Q: The target is cysteine dioxygenase from Pentapetalae: MKSVDSIGPADVGLKEETSDDDRGHGMFGLQRLSRVAKWSQPITYIDVYECDSFTMCIFCFPTSSVIPLHDHPGMTVFSKVLYGSLHVKAYDWVEPAVLSKTKEMLAKFAVDKVLTAPCVTSVLYPNAGGNLHCFTALTSCAVLDILTPTYNEQAGRKCTYYHDYPDSKLSASGVEVKDGGTEEYAWLSEIETPEDLYMRPGQYTGPAIRE

The starting minibinder is: MRRKRRKLLRRLKKYFERKSSNGISSEEVERLIDGLEKRIEDVPDPIFRLIFIVLEDLVEAEEEEEAR

Backbone model:
Amino acid sequence: MKSVDSIGPADVGLKEETSDDDRGHGMFGLQRLSRVAKWSQPITYIDVYECDSFTMCIFCFPTSSVIPLHDHPGMTVFSKVLYGSLHVKAYDWVEPAVLSKTKEMLAKFAVDKVLTAPCVTSVLYPNAGGNLHCFTALTSCAVLDILTPTYNEQAGRKCTYYHDYPDSKLSASGVEVKDGGTEEYAWLSEIETPEDLYMRPGQYTGPAIRE
Amino acid sequence: MRRKRRKLLRRLKKYFERKSSNGISSEEVERLIDGLEKRIEDVPDPIFRLIFIVLEDLVEAEEEEEAR
């Protein structure tokens, strides 16, 4: 299954979820016991390396946790599942932009798949490959992301969250857009950062990056 | 390490040129490669190693699919 030079969790200082050590999660002891009594556990975000040109980070997902639908404006993102299983549902913007009367924007379905480690690197682009995606952990899992260029609000690359409203009636109703194929569409409405999105910082414990 | 960085850039150029024929414009491919070249050249060696493995995995998957 693994190819030569395939990256796995140990390469970045992680153990697969079946162990209760503090690598990549940063917490053992009493605080950890207190948090086990909580009803939802946070997604751990590990900032591995960041510069003006790209971000490399790891998301560690408890089972069933979700990063809701969000965009990567003008960005290319490479994603590698390090362990576990991740469900990806994704859209790309319809270009040129199509707005509804209530200011939702039209997107076209791109991806609905499960990625289970070991699996190949995925890539999304500014207008292809599922630039808007939602990640749902089917098991405890971790994903290494390389984002290029980085999110930068002053440069117009802000991470924005959306709610999707699939439009099964698009080709059969009075909706302005028609096609003869099997294309699926959804209207995306901007939302505030969801209150159930719970992230905490983690520490990188893999091979030294040089300080 | 400079040999590995040049190898990665050559392979990525070929990969993205193929994607240009399948839906990504050649201008987007050129901008992506130019941007990656500078970023890849400036990163510390341990970070480059991680980038190389992740991106090489992408390219290898495409080559395996093609070799049928």
């Amino acid at each position: 299954m693994k190819s030569v030079d395939s990256i796995g969790p140990a390469d970045v200082g992680l153990k697969e979820e079946t162990s209760d050590d503090d690598r990549g999660h940063g917490m053992f002891g009493l605080q950890r016991l207190s948090r086990v009594a909580k009803w939802s556990q946070p997604i751990t975000y590990i900032d591995v390396y960041e510069c003006d040109s790209f971000t490399m980070c790891i998301f560690c997902f408890p089972t069933s946790s979700v990063i809701p639908l969000h965009d990567h404006p003008g960005m290319t993102v490479f994603s590698k599942v390090l362990y576990g299983s991740l469900h990806v549902k994704a859209y790309d913007w319809v270009e040129p932009a199509v707005l509804s009367k209530t200011k939702e924007m039209l997107a076209k379905f791109a991806v609905d798949k499960v990625l289970t480690a070991p699996c190949v690197t995925s890539v999304l682009y500014p207008n292809a490959g599922g630039n808007l995606h939602c990640f749902t952990a089917l098991t405890s899992c971790a994903v290494l992301d390389i984002l290029t260029p980085t999110y930068n609000e002053q440069a117009g690359r802000k991470c924005t969250y959306y709610h999707d409203y699939p439009d099964s009636k698009l080709s059969a109703s009075g909706v302005e857009v028609k096609d003869g194929g099997t294309e699926e569409y959804a209207w995306l409405s901007e939302i505030e950062t969801p209150e159930d999105l719970y992230m905490r910082p983690g520490q990188y414990t893999g091979p030294a990056i040089r300080e | 390490m400079r040999r590995k960085r040049r190898k990665l850039l050559r392979r990525l150029k070929k990969y993205f040129e193929r994607k240009s024929s399948n839906g990504i414009s050649s201008e987007e491919v050129e901008r992506l490669i130019d941007g990656l070249e500078k970023r890849i050249e400036d990163v510390p060696d341990p970070i480059f190693r991680l980038i190389f493995i992740v991106l090489e995995d992408l390219v290898e998957a495409e080559e395996e699919e093609e070799a049928r």

All structures and binding outcomes here are computed, not measured.

The first step is I47L+L58F. Binder Ile47 rests on target Tyr49, Phe54, Met56 and Ile209, and binder Leu58 on target Phe78, Thr121 and Val123. What would you expect this to do to binding strength?

A: Probably weaken it greatly, so the starting design stays. Leu47 loses target Phe54, and binder Pro44 leaves target Tyr49, while Phe58 keeps the same partners. Shape may matter as much as hydrophobicity here, though neither mutation can be blamed alone.

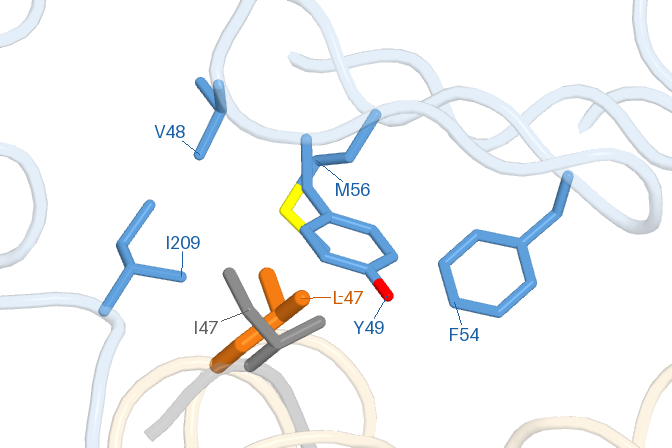
I47L, with the old side chain gray, the new one orange, and target residues including Tyr49, Phe54, Met56 and Ile209 blue. These views use one predicted model apiece and draw its polar contacts as dashes; only those that persist from model to model count as bonds in the text.

Q: Binder Arg39 hydrogen-bonds to target Ser53 and Thr148 and touches Phe54, while binder Glu60 grazes target Ser3 and Val4. Does R39K+E60Q improve complementarity?

A: No, predicted binding is about unchanged, and the pair is not kept. Lys39 trades those hydrogen bonds for a salt bridge with target Asp52, perhaps an even exchange. Gln60 only brushes target Met1.

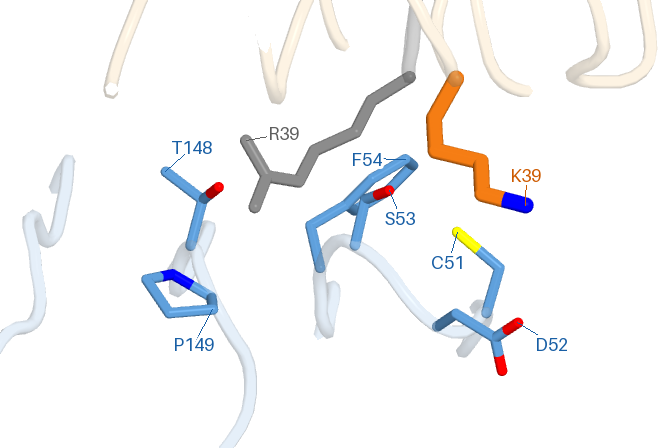
R39K beside target Asp52, Ser53, Phe54 and Thr148.

Q: Binder Val54, in helix 3, touches target Thr121 and Ile146, with a backbone hydrogen bond to the threonine. With V54F, would the complex be more or less stable?

A: Much less stable in the prediction, so valine stays. The ring reaches target Phe78, Lys80 and Leu144 as well, but the hydrogen bond goes, and binder Asp57 loses target Val120. The extra bulk probably stops the helix from seating closely against the target's strands.

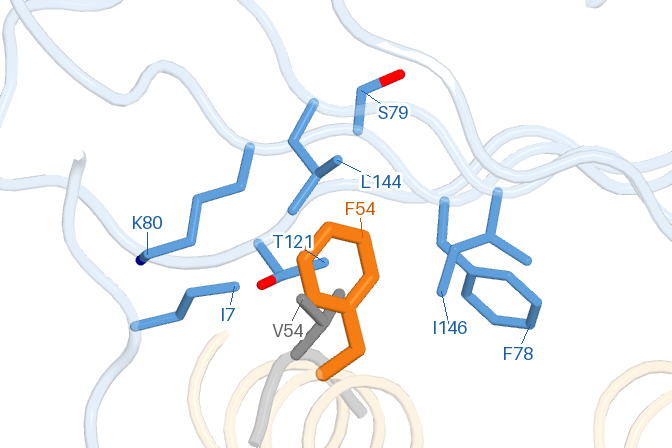
V54F among target Phe78, Lys80, Thr121, Leu144 and Ile146.

Q: Consider K19Q+I53F. Binder Lys19 skims target Tyr125, and binder Ile53 lies against target Ile7. Does the pair raise, lower or preserve binding?

A: It raises predicted binding and becomes the best design so far. Phe53 lies on target Lys80 and Leu82, and binder Val54 gains target Leu144, although binder Ile47 loses target Met56. Gln19 still only skims Tyr125. An aromatic ring plausibly suits the leucine and the lysine's hydrocarbon stem, but the two mutations share the result.

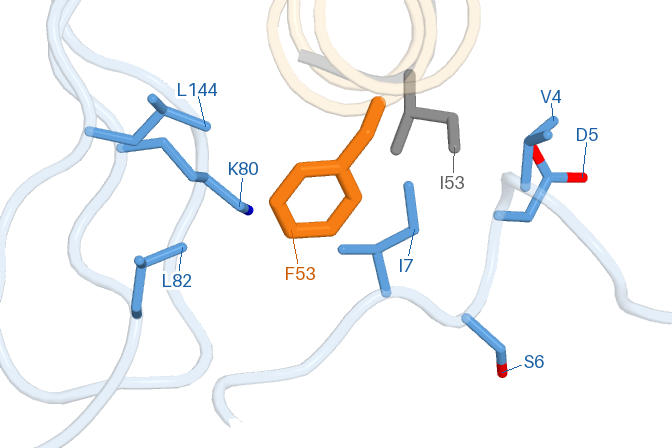
I53F with target Ile7, Lys80, Leu82 and Leu144.

Q: Binder Phe52, in helix 3, has no lasting contact with the target. Does F52M leave affinity intact?

A: No, predicted affinity drops sharply, so Phe52 stays. Met52 makes no lasting contact either, but contacts shift elsewhere: binder Leu32 loses target Thr76, and binder Val54 loses target Lys80. The ring may support the binder's own fold, something these contacts cannot establish.

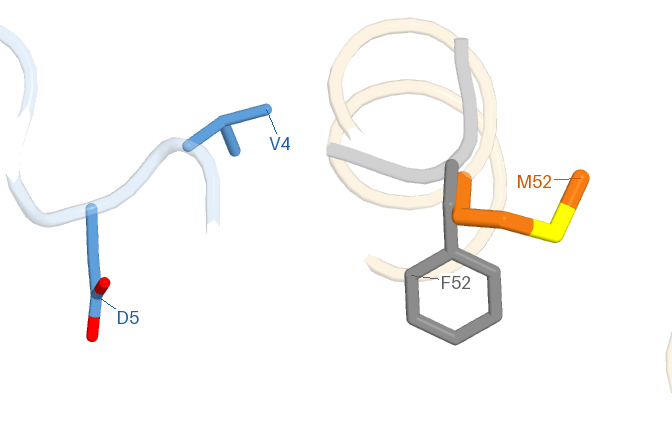
F52M near target Val4 and Asp5.

Q: Binder Ile24 sits in a loop against target Tyr125. Would swapping the best design so far for the I24G variant improve our hit?

A: No, it is a large predicted setback and is dropped. Gly24 loses Tyr125, as does binder Phe16. Glycine removes the hydrophobic side chain that fits there and probably loosens the loop too.

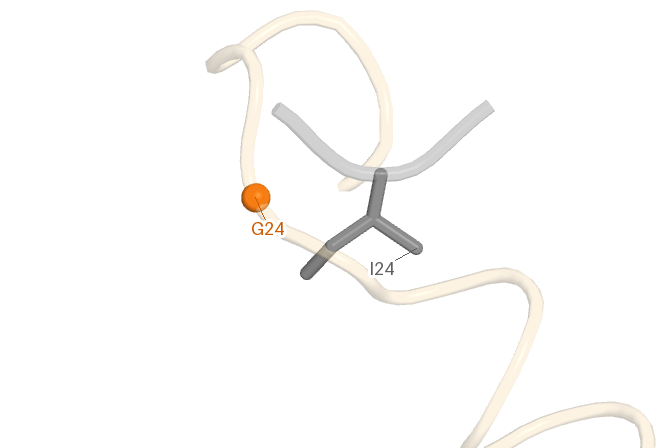
I24G, with the old binder laid onto the new pose and no target residue close enough to draw.

Q: Binder Lys4 has no persistent target contact. Binder Asp57 forms a salt bridge with target Lys80, hydrogen-bonds to Thr121 and touches Val120. What would you expect from K4R+D57L?

A: Probably far weaker binding, so it is set aside. The variant cannot be placed reliably on the target, leaving its contacts unknown. Leucine can supply neither aspartate's charge nor its side-chain hydrogen bonds, which makes D57L the likelier cause, though K4R may contribute.

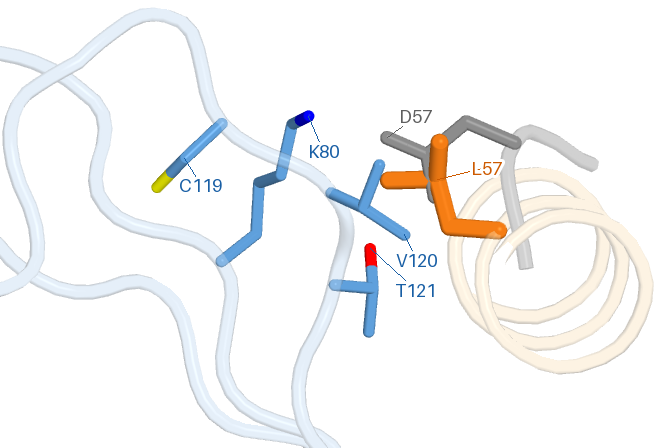
D57L, laid onto the earlier design's pose, with target Lys80, Val120 and Thr121.

Q: Binder Phe16, in helix 1, nestles against target Phe78 and Tyr125. Does F16S improve the fit at the interface?

A: No, predicted binding worsens, and Phe16 is retained. Ser16 holds neither partner. Binder Tyr15 gains a hydrogen bond to target Tyr125, but that apparently cannot replace the burial of one aromatic ring against two others.

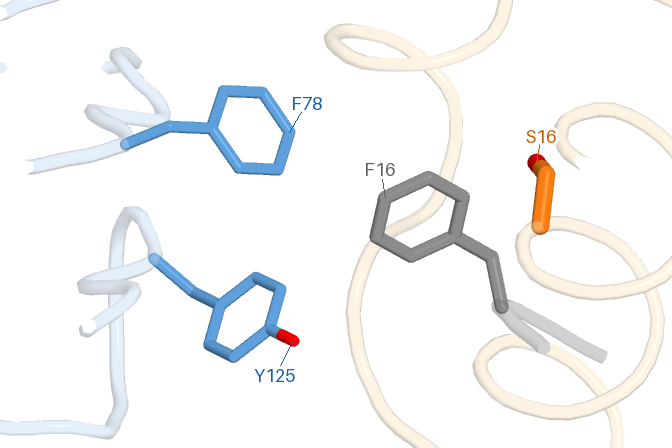
F16S beside target Phe78 and Tyr125.

Q: In the binder's loops, Ile24 touches target Tyr125, and Val43 touches target Tyr49 and Phe54. If I24L+V43D went in, would the complex be more or less stable?

A: Less stable, as modelled, so neither is kept. The binder shifts position. Leu24 still meets Tyr125, but Asp43 leaves its aromatic partners and only grazes target Arg210, while binder Arg39 loses a salt bridge to target Asp52. A charge probably suits that hydrophobic patch poorly, though Leu24 may also cost something.

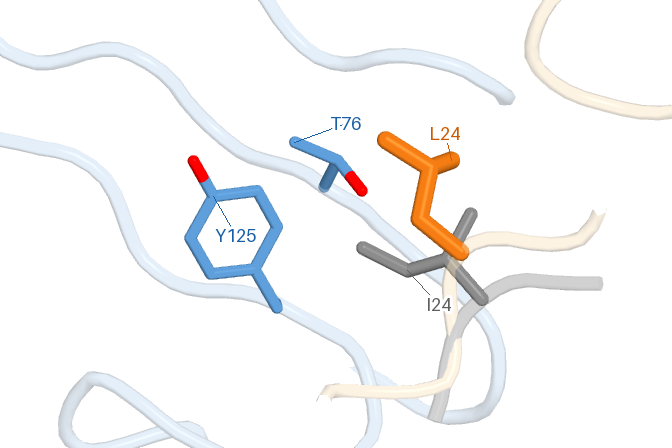
I24L near target Thr76 and Tyr125, with the old binder laid onto the new pose.

Q: Consider L36E+L50D. Binder Leu36 lightly touches target Thr148, and binder Leu50 rests on target Met56. Does this raise, lower or preserve binding?

A: It lowers predicted binding greatly and is discarded. No trustworthy arrangement of the complex emerges, so there are no new contacts to read. Burying a carboxylate beside Met56 would probably be costly, and either new charge could disturb the packing of the helices.

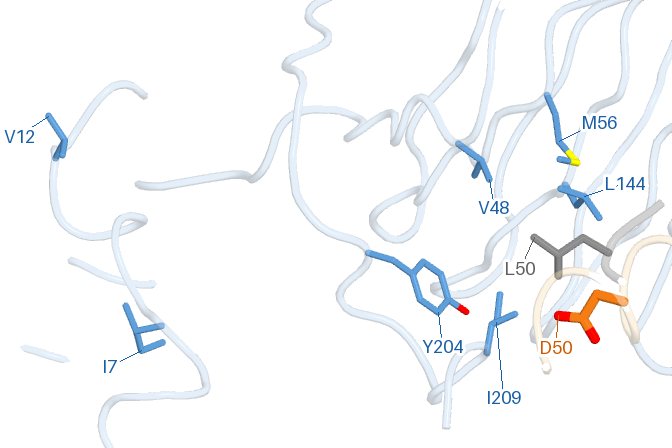
L50D with target Ile7, Val12, Met56 and Ile209.

Q: Binder Gly35, in helix 2, makes a backbone hydrogen bond to target Ser53. Does G35L leave affinity intact?

A: Predicted affinity actually increases, making this the best design so far. Leu35 lies against target Ser53 and Thr148. Binder Glu28 gains a hydrogen bond to target Thr76, and binder Arg31 one to the backbone of target Thr148, although binder Arg39 loses some packing. Leucine probably fills space that glycine leaves empty, and may steady the helix as well.

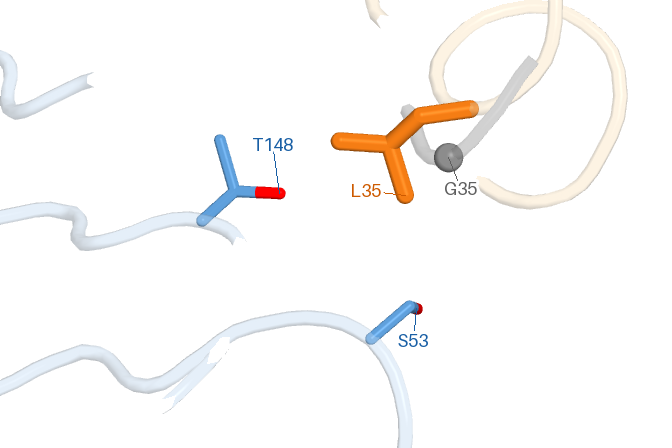
G35L beside target Ser53 and Thr148.

Q: Binder Arg31 hydrogen-bonds to both backbone and side chain of target Thr148, and leans on target Pro149. Would switching to R31E improve our hit?

A: No, a setback is predicted, so Arg31 stays. Glu31 has no regular partner on the target, and binder Glu28 loses target Thr76 and Pro126. Glutamate is shorter and cannot donate hydrogen bonds as arginine does, which likely explains the loss.

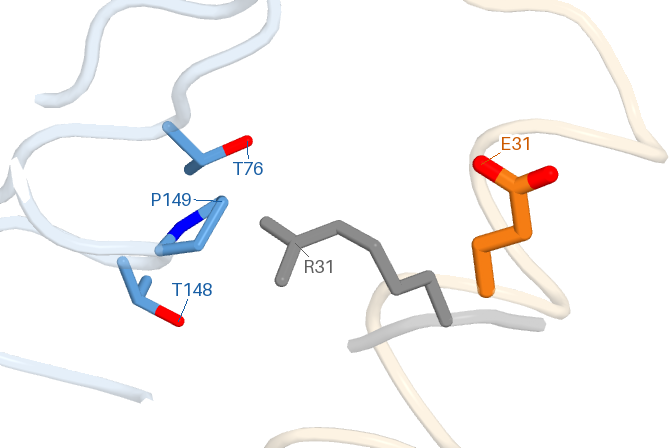
R31E with target Thr76, Thr148 and Pro149.

Q: Binder Pro46, in helix 3, makes no consistent target contact, while binder Asp57 bonds with target Lys80 and Thr121. What would you expect P46N+D57S to do to binding, if anything?

A: Probably weaken it a great deal, so the pair is rejected. Asn46 hydrogen-bonds to the backbone of target Pro207 and Ala208. Ser57 keeps the bonds to Thr121 but loses the salt bridge, and binder Arg31 loses its bonds to target Thr148. The missing charge, the missing proline or both could be responsible.

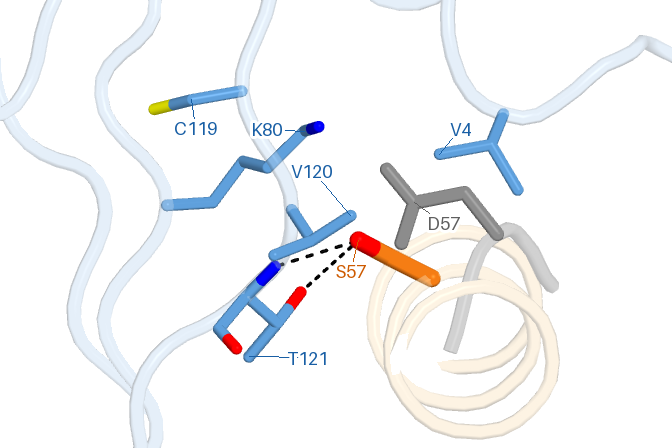
D57S near target Lys80, Val120 and Thr121, with the old binder laid onto the new pose.

Q: Neither Pro46 nor Glu62 of the binder steadily touches the target. Does P46N+E62Y improve complementarity?

A: No, computed binding is far worse, and neither is kept. Asn46 again bonds to target Pro207 and Ala208, while Tyr62 finds no stable partner. The binder shifts, its Phe16 leaving target Phe78 and its Ile24 leaving target Tyr125. Both steps containing P46N fare badly, suggesting that proline helps position helix 3, although neither tests it alone.

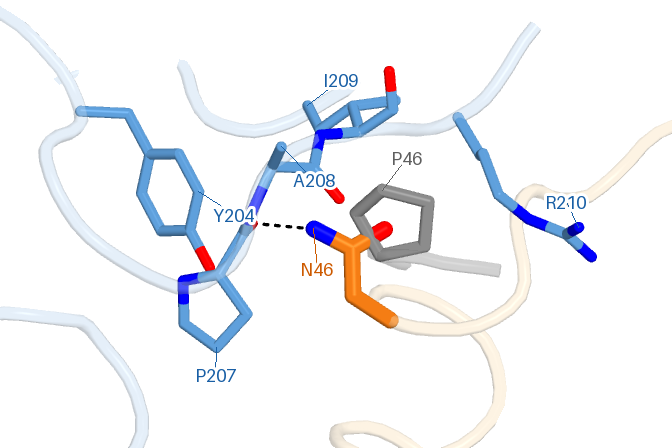
P46N near target Pro207, Ala208 and Ile209, with the old binder laid onto the new pose.

Q: Binder Ile24 rests on target Tyr125. With I24M, would the complex be more or less stable?

A: Much less stable, by prediction, so isoleucine remains. Met24 still touches Tyr125, but binder Leu32 loses target Thr76 and Tyr125, and binder Ala61 loses target Val120. Isoleucine's stiffer, beta-branched shape may hold the loop in a way that glycine, leucine and methionine do not.

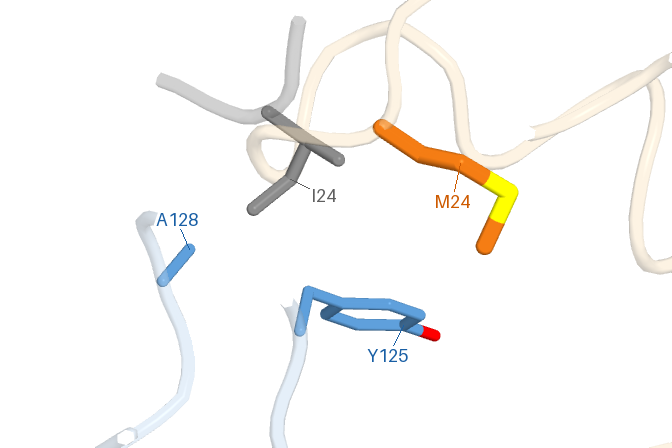
I24M beside target Tyr125 and Ala128.

Q: Binder Gln19, in helix 1, makes only glancing contact with target Tyr125. Does Q19I leave affinity intact?

A: No, predicted affinity drops steeply, and Gln19 stays. Ile19 settles onto Tyr125, but binder Glu28 and Arg31 lose their hydrogen bonds to target Thr76 and Thr148, respectively. Closer packing at helix 1 may come at the expense of helix 2's fit.

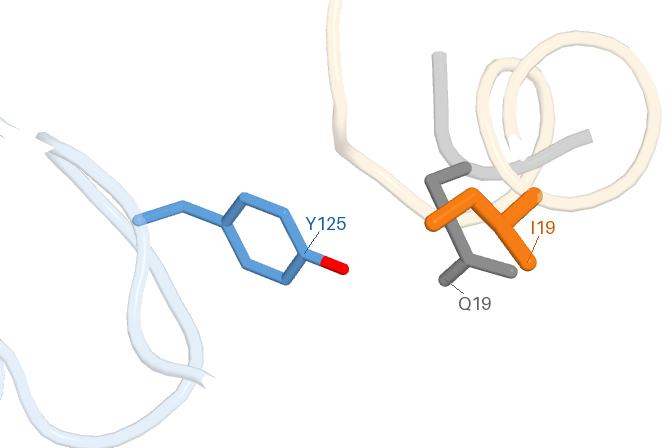
Q19I beside target Tyr125.

Q: Which design comes out best overall?

A: The one carrying K19Q+G35L+I53F. It is predicted to bind far better than the start, with a confidently modelled interface. Its sequence is: MRRKRRKLLRRLKKYFERQSSNGISSEEVERLIDLLEKRIEDVPDPIFRLIFFVLEDLVEAEEEEEAR

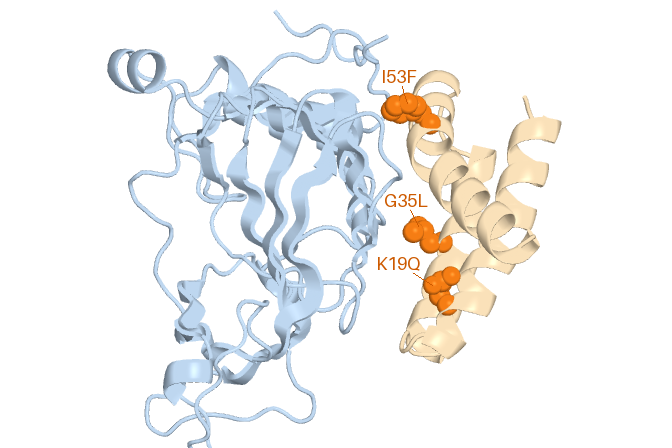
The whole final complex, with the target pale blue, the binder pale orange and the side chains that differ from the start as orange spheres.

Q: What does this target want from a binder?

A: The predictions favor closely fitted hydrophobic side chains across the target's strands. Binder Val43, Ile47 and Leu50 cover target Tyr49, Phe54 and Met56, while binder Phe16, Leu55 and Leu58 meet target Phe78. Binder position 53 accommodates an aromatic ring against target Lys80 and Leu82, whereas position 54 does better with compact valine. Along the target's loops, the favored choices are binder Ile24 on target Tyr125 and binder Leu35 on target Ser53 and Thr148.

They also favor polar anchors: an acid at binder position 57 for target Lys80 and Thr121, and a long hydrogen-bond donor at 31 for target Thr148, with binder Glu28 reaching target Thr76.

They argue against shrinking binder Phe16, reshaping Ile24, enlarging Val54 or placing isoleucine at 19. Less certainly, since those mutations come in pairs, they disfavor acids at 36, 43 and 50 and the loss of Pro46. Binder Phe52 is worth keeping despite its lack of steady target contact, and a new contact is a poor bargain when it dislodges established ones elsewhere.